# Nanobody design against the FAD assembly factor SdhE

The target was SdhE from Thiotrichales, a small protein of the family that helps attach FAD to succinate dehydrogenase.

Target sequence: MPALSRYKLLCRRGMKELDVVLVRYLDRHYSDADSAELAQFDELLAMQDPELFGVLFELMPEPPHLQQVIAKIRIP

Starting nanobody sequence: QVQLVESGGGLVQAGGSLRLSCAASGSLSSNAIMGWYRQAPGKQRELVAAINMGGNTKYADSVKGRFTLSRDNAKNTVYLQMNSLKPEDTAVYYCNVLQLDDYWGQGTQVTVSS

Predicted complex (target, then binder):
Amino acid sequence: MPALSRYKLLCRRGMKELDVVLVRYLDRHYSDADSAELAQFDELLAMQDPELFGVLFELMPEPPHLQQVIAKIRIP
Amino acid sequence: QVQLVESGGGLVQAGGSLRLSCAASGSLSSNAIMGWYRQAPGKQRELVAAINMGGNTKYADSVKGRFTLSRDNAKNTVYLQMNSLKPEDTAVYYCNVLQLDDYWGQGTQVTVSS
Repeated sequence: MPALSRYKLLCRRGMKELDVVLVRYLDRHYSDADSAELAQFDELLAMQDPELFGVLFELMPEPPHLQQVIAKIRIP
Repeated sequence: QVQLVESGGGLVQAGGSLRLSCAASGSLSSNAIMGWYRQAPGKQRELVAAINMGGNTKYADSVKGRFTLSRDNAKNTVYLQMNSLKPEDTAVYYCNVLQLDDYWGQGTQVTVSS
């Protein structure tokens, strides 16, 4: 599966609060992201929805190595 | 399978208080997140407050300091204490549980008159 198509599939979590911020990140940043940034995004997308929601919406501490990609996801 | 029963909505004057309750039946996972969302006429649904199983909370900026979300683990119930209510808080309030799937209550109307 092509990488962008894989990311689009993984961003469809089924809860619009998650879908909107993940798709927005992909639209804004995929073309310019280096491999390290995409590896961070991969790690986020591998989380189950409650953990992903908790990290993105500040219910739990964010892993320090993911702070930069998380900051980009949160920017409106 | 999770069913959610909301209660506590109603009509209140500005400056008043209401307490919403949401009781979850069925199996909650250890990583479930419970929360309240609201939707006013003509607006998109927005997060009001969420709480994880460890008791960590997140509030929308518009309600910080006025609303308090708490949980009763023995009853699988969350409570939203809404103080200093404003007409802008008028909306249908929905309870949500996010785990493998997300589950929603039917909604309870909160109306704040000036």

Residues are numbered sequentially along each chain, without an antibody numbering scheme. All structures and binding outcomes described here were computed, and none was measured.

The site on SdhE combined helical residues, including E17, D49, P50 and F53, with loop residues such as M15, Q48, E58 and L59. It offered nonpolar surface alongside polar and acidic groups.

In the starting model, nanobody I33, Y37, A50 and L98 covered nonpolar parts of the site. Nanobody N31 and N52 supplied hydrogen bonds, while R45 and K58 formed salt bridges with target E17 and E58, respectively. Each candidate was made by replacing nanobody residues in the best design so far and was compared with that design.

## The CDRs around target P50 and L59

The first candidate combined N31Y in CDR1 with N52L in CDR2, and predicted binding was greatly reduced. N31 had hydrogen-bonded to target Q48 and rested against P50, while N52 had hydrogen-bonded to the backbone of target L59. The candidate could not be placed reliably on SdhE. Losing both amides may have cost these bonds, but the two effects could not be separated.

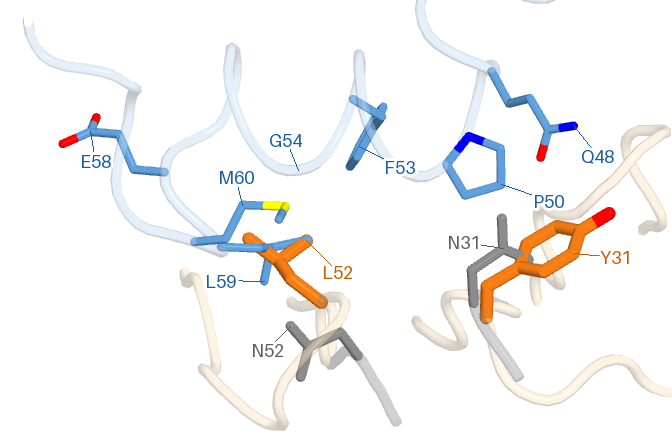
N31Y and N52L are laid onto the earlier pose near target Q48, P50 and L59, with old side chains in gray, new ones in orange and target residues in blue. Throughout, dashed lines are the polar contacts of just the one model drawn; the description keeps to bonds found in a majority of the models.

The CDR2 pair I51Y and N56V was disfavored by the calculation. Both original residues had only grazed target L59. No dependable pose emerged for the candidate, so the contacts did not explain the loss.

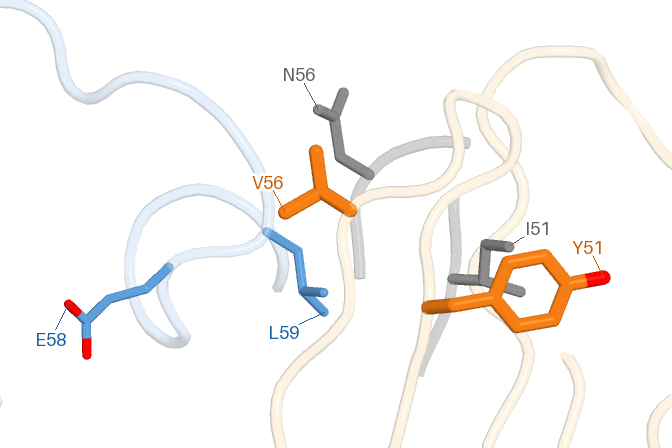
I51Y and N56V are shown with target E58 and L59.

With A50N in CDR2 and Q99E in CDR3, the modelled interaction got much weaker. A50 had sat against target L59, and Q99 had lain at the fringe of target D49 and P50. The new pose was uncertain. An amide may have suited the leucine surface poorly, or the glutamate may have been repelled by D49.

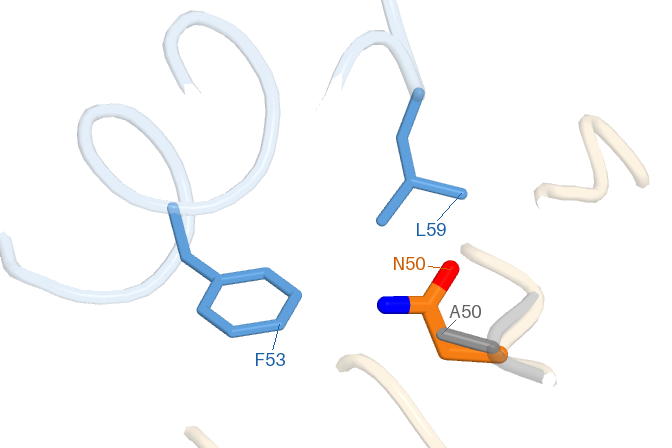
A50N is superimposed on the earlier pose beside target F53 and L59.

Replacements I33F in CDR1 and L98Y in CDR3 sharply reduced predicted binding. Both aliphatic residues had fitted against target P50 and F53, with I33 also reaching target L59 and L98 reaching target M15 and D49. The model gave no trustworthy arrangement for the candidate, possibly because one or both rings were too bulky for a space already well filled.

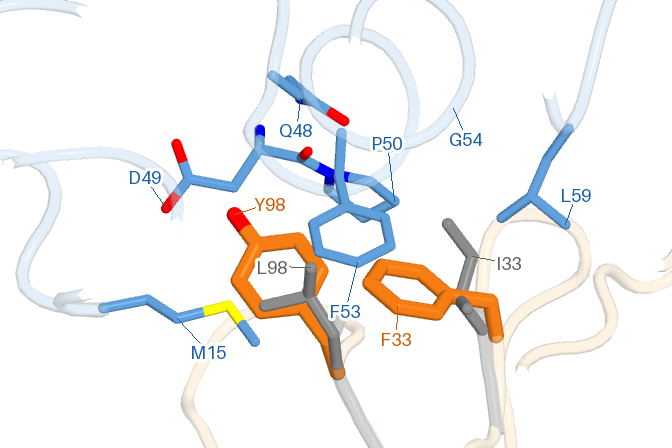
I33F and L98Y are overlaid on the earlier pose among target M15, D49, P50, F53 and L59.

N52T, made alone, improved predicted binding and was carried forward. Position 52 exchanged its hydrogen bond to the backbone of target L59 for packing against the same residue. Threonine is short and branched, and its methyl group probably suited the leucine well enough to outweigh the lost bond.

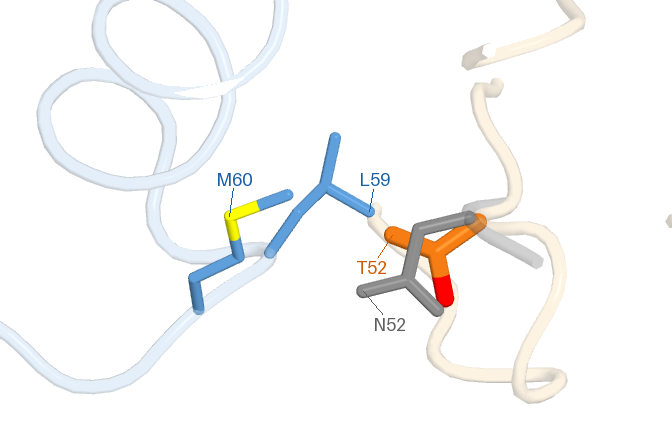
N52T is shown beside target L59 and M60.

The calculation strongly disfavored N31V together with A50G. In the best design so far, N31 lay against target P50 and E51 and hydrogen-bonded to both Q48 and E51. A valine side chain cannot make such bonds, and glycine lacks the methyl group that had met target L59. Either loss could have mattered, although the candidate's binding geometry remained unresolved.

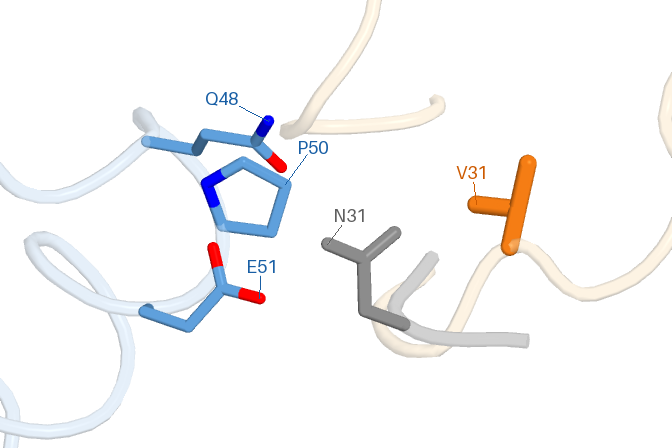
N31V is placed on the earlier pose with target Q48, P50 and E51.

## CDR3 beside target G14 and M15

The modelled interaction got stronger with L100F and D102L, and both were carried forward. Position 100 made no persistent contact with SdhE before or after. D102 had only skimmed target G14 and M15, whereas L102 settled against M15. Exchanging a charge for a hydrocarbon next to methionine was a plausible source of the gain, but neither replacement was tested alone.

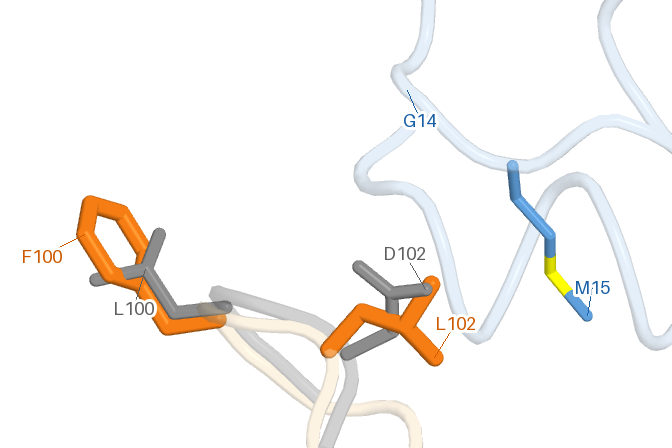
L100F and D102L are shown with target G14 and M15.

## The surface from target Q48 to F53

Combining N31H with T57Y in CDR2 greatly reduced predicted binding. H31 lost the hydrogen bonds to target Q48 and E51 and kept only a glancing contact with P50. Nanobody position 57 stayed at the margin of target L59. A close approach between two positive residues, nanobody R45 and target K16, also disappeared, but any relief was evidently insufficient.

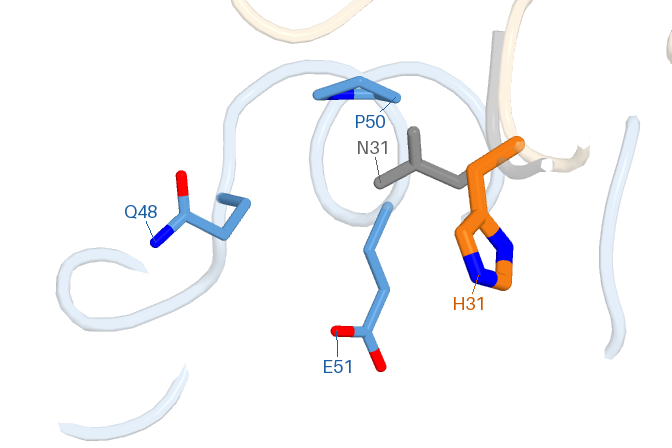
N31H is shown with target Q48, P50 and E51.

The single replacement N31L was strongly disfavored. Leucine made neither of the asparagine's hydrogen bonds and merely brushed target P50 and M60. This candidate isolated position 31, and because the two side chains are similar in size, it suggested that the polar amide was what mattered.

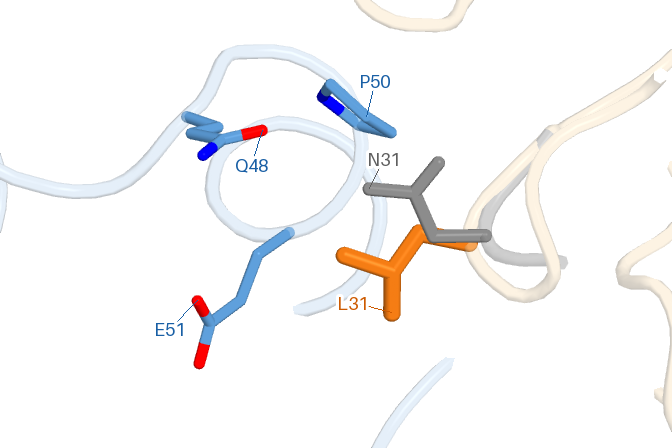
N31L is shown near target Q48, P50 and E51.

Predicted binding fell steeply with T57N and L98R. T57 had been peripheral, but L98 had nestled among target M15, D49, P50 and F53. No reliable pose was found. Despite the acidic D49 nearby, a long, charged arginine was probably a poor match for this largely nonpolar patch, though T57N may have contributed.

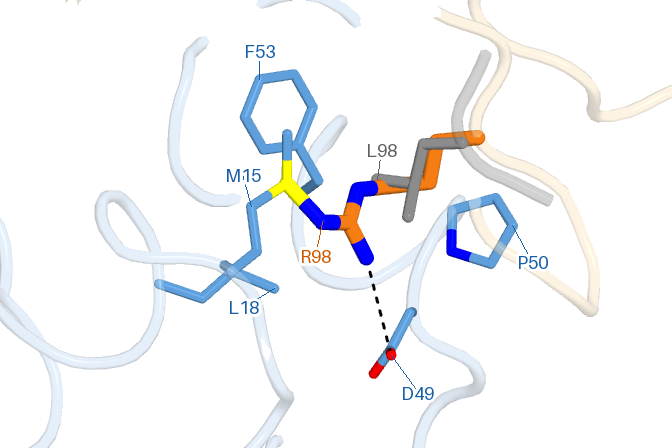
L98R is shown among target M15, L18, D49, P50 and F53.

## The target loops at E58 and M15

K58Y in CDR2 made the modelled interaction much weaker. Tyrosine kept the contact with target L59 and added one with F57, but gave up the salt bridge to target E58. Elsewhere, nanobody L47 met target F53 and F57, and nanobody R45 traded its like-charge approach to target K16 for a backbone hydrogen bond. Meanwhile, nanobody N31 lost its bond to target Q48, and nanobody Y37 left target M15. The new packing apparently could not repay these losses.

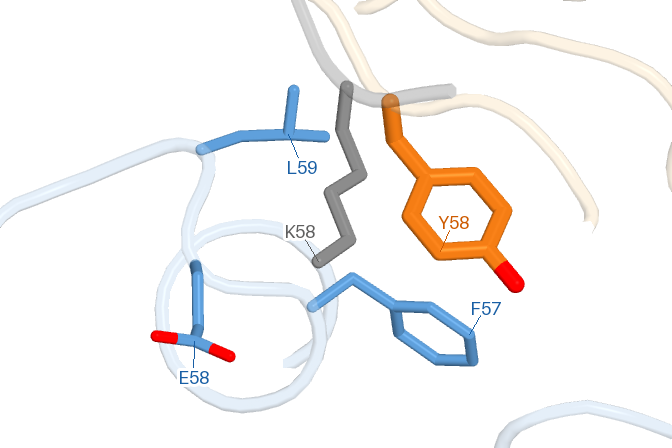
K58Y is shown with target F57, E58 and L59.

The candidate carrying T52A and T57D was disfavored. Alanine made only faint contact with target L59 and M60, where threonine had fitted against L59, and D57 remained marginal. Nanobody N56 gained contact with L59, and nanobody R45 no longer crowded target K16. Poorer packing at position 52 could have explained the result, as could the added negative charge.

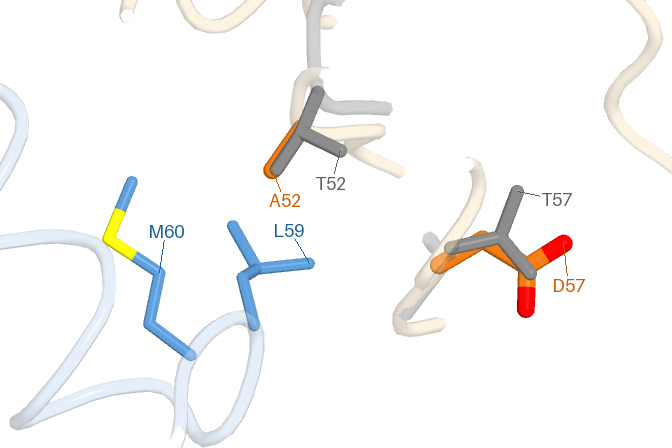
T52A and T57D are shown beside target L59 and M60.

T57I with L102V was favored by the calculation, and this candidate became the best design so far. I57 touched target L59 only lightly, as threonine had. V102 just reached target G14 and M15, giving up the leucine's closer packing, and nanobody I33 lost its packing against target F53. These contacts did not account for the improvement, and neither replacement could be credited alone.

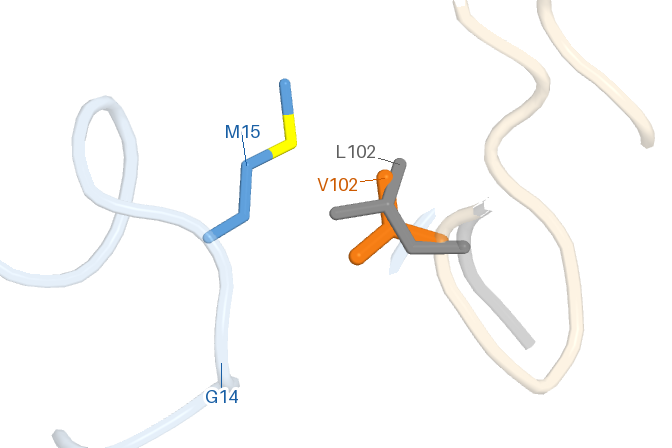
L102V is shown next to target G14 and M15.

When K58Y was made in this updated design, predicted binding was again greatly reduced. Lysine had lain along target E58 and L59 and paired with the charge of E58. This time the candidate had no convincing pose. A large loss in both backgrounds supported the inference that the salt bridge was important.

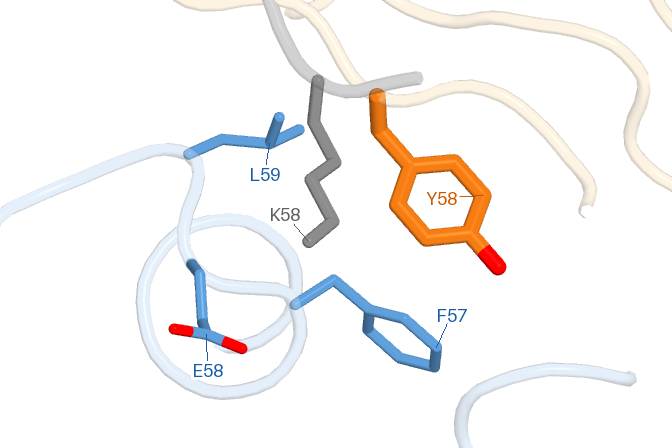
K58Y in the updated design is shown with target F57, E58 and L59.

With K58R and V102I, the modelled interaction got weaker. Arginine retained the salt bridge to target E58 and the contact with L59, though not lysine's packing against E58. I102 sat more closely against target G14 and M15, and nanobody I33 regained target F53. Preserving the charge and adding packing were therefore not enough, but the contacts did not reveal which replacement was responsible.

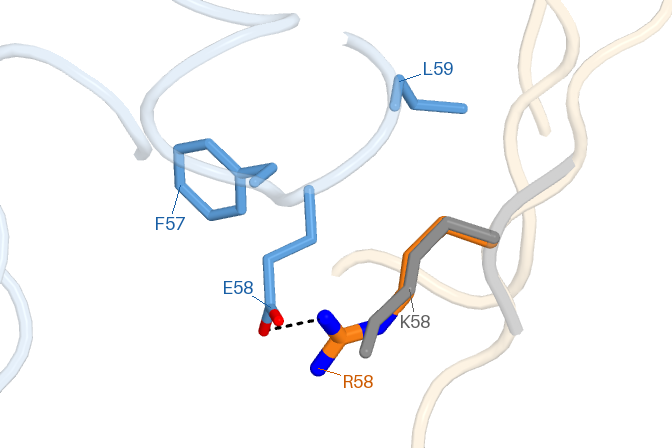
K58R is shown near target F57, E58 and L59.

## CDR1 at target Q48

N31L, repeated in the best design so far, reduced predicted binding. Here N31 had hydrogen-bonded to target Q48 but no longer to E51. Leucine preserved the contact with target P50 and lost the hydrogen bond. The penalty was milder than before, perhaps because there was less polar bonding to lose and the packing survived.

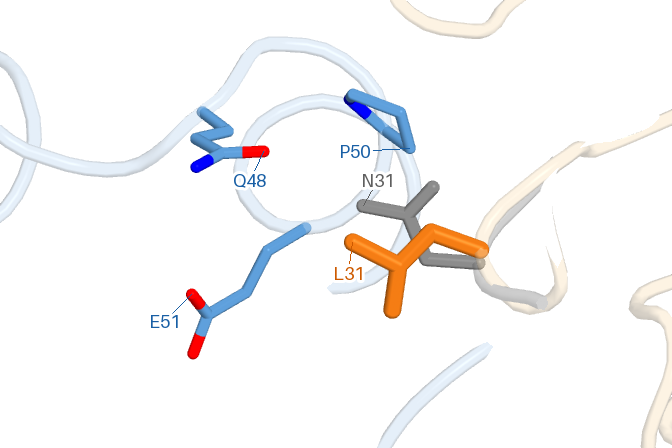
N31L in the updated design is shown with target Q48, P50 and E51.

## The interface as a whole

The best design overall carried N52T, T57I, L100F and D102V. Its predicted binding was greatly improved over the start, and its interface was modelled with confidence. In it, nanobody N56 hydrogen-bonded to the backbone of target L59, and framework residue W104 lay against target M15.

Final nanobody sequence: QVQLVESGGGLVQAGGSLRLSCAASGSLSSNAIMGWYRQAPGKQRELVAAITMGGNIKYADSVKGRFTLSRDNAKNTVYLQMNSLKPEDTAVYYCNVLQFDVYWGQGTQVTVSS

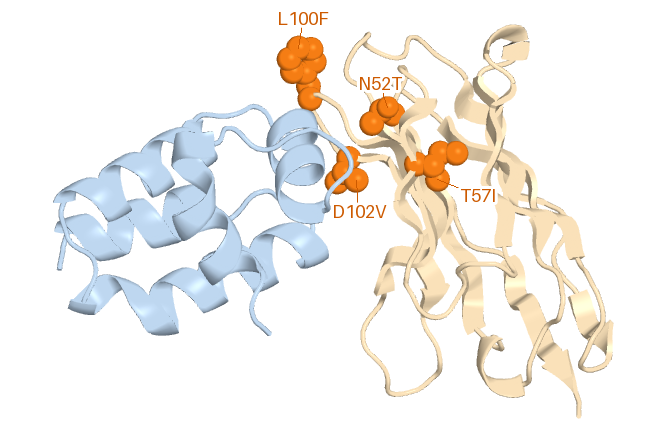
The final complex is shown with SdhE in pale blue, the nanobody in pale orange and the side chains that differ from the start as orange spheres.

The predictions favored a binder that covered target M15, P50, F53 and L59 with closely fitting side chains: aliphatic I33 and L98, small A50 and T52, and framework aromatics Y37 and W104. Around these, they favored an asparagine at binder position 31 for target Q48 and a lysine at binder position 58 for target E58. Binder R45, which was never varied, paired with target E17. At the binder's periphery, the nonpolar set I57, F100 and V102 did best, although individual contributions were not isolated.

The clearest choices to avoid, according to the predictions, were leucine at binder position 31 and tyrosine at 58, each of which removed a polar partner for the target. Aromatic rings at 33 and 98, arginine at 98, and asparagine or glycine at 50 were also strongly disfavored, but that evidence came only from paired replacements.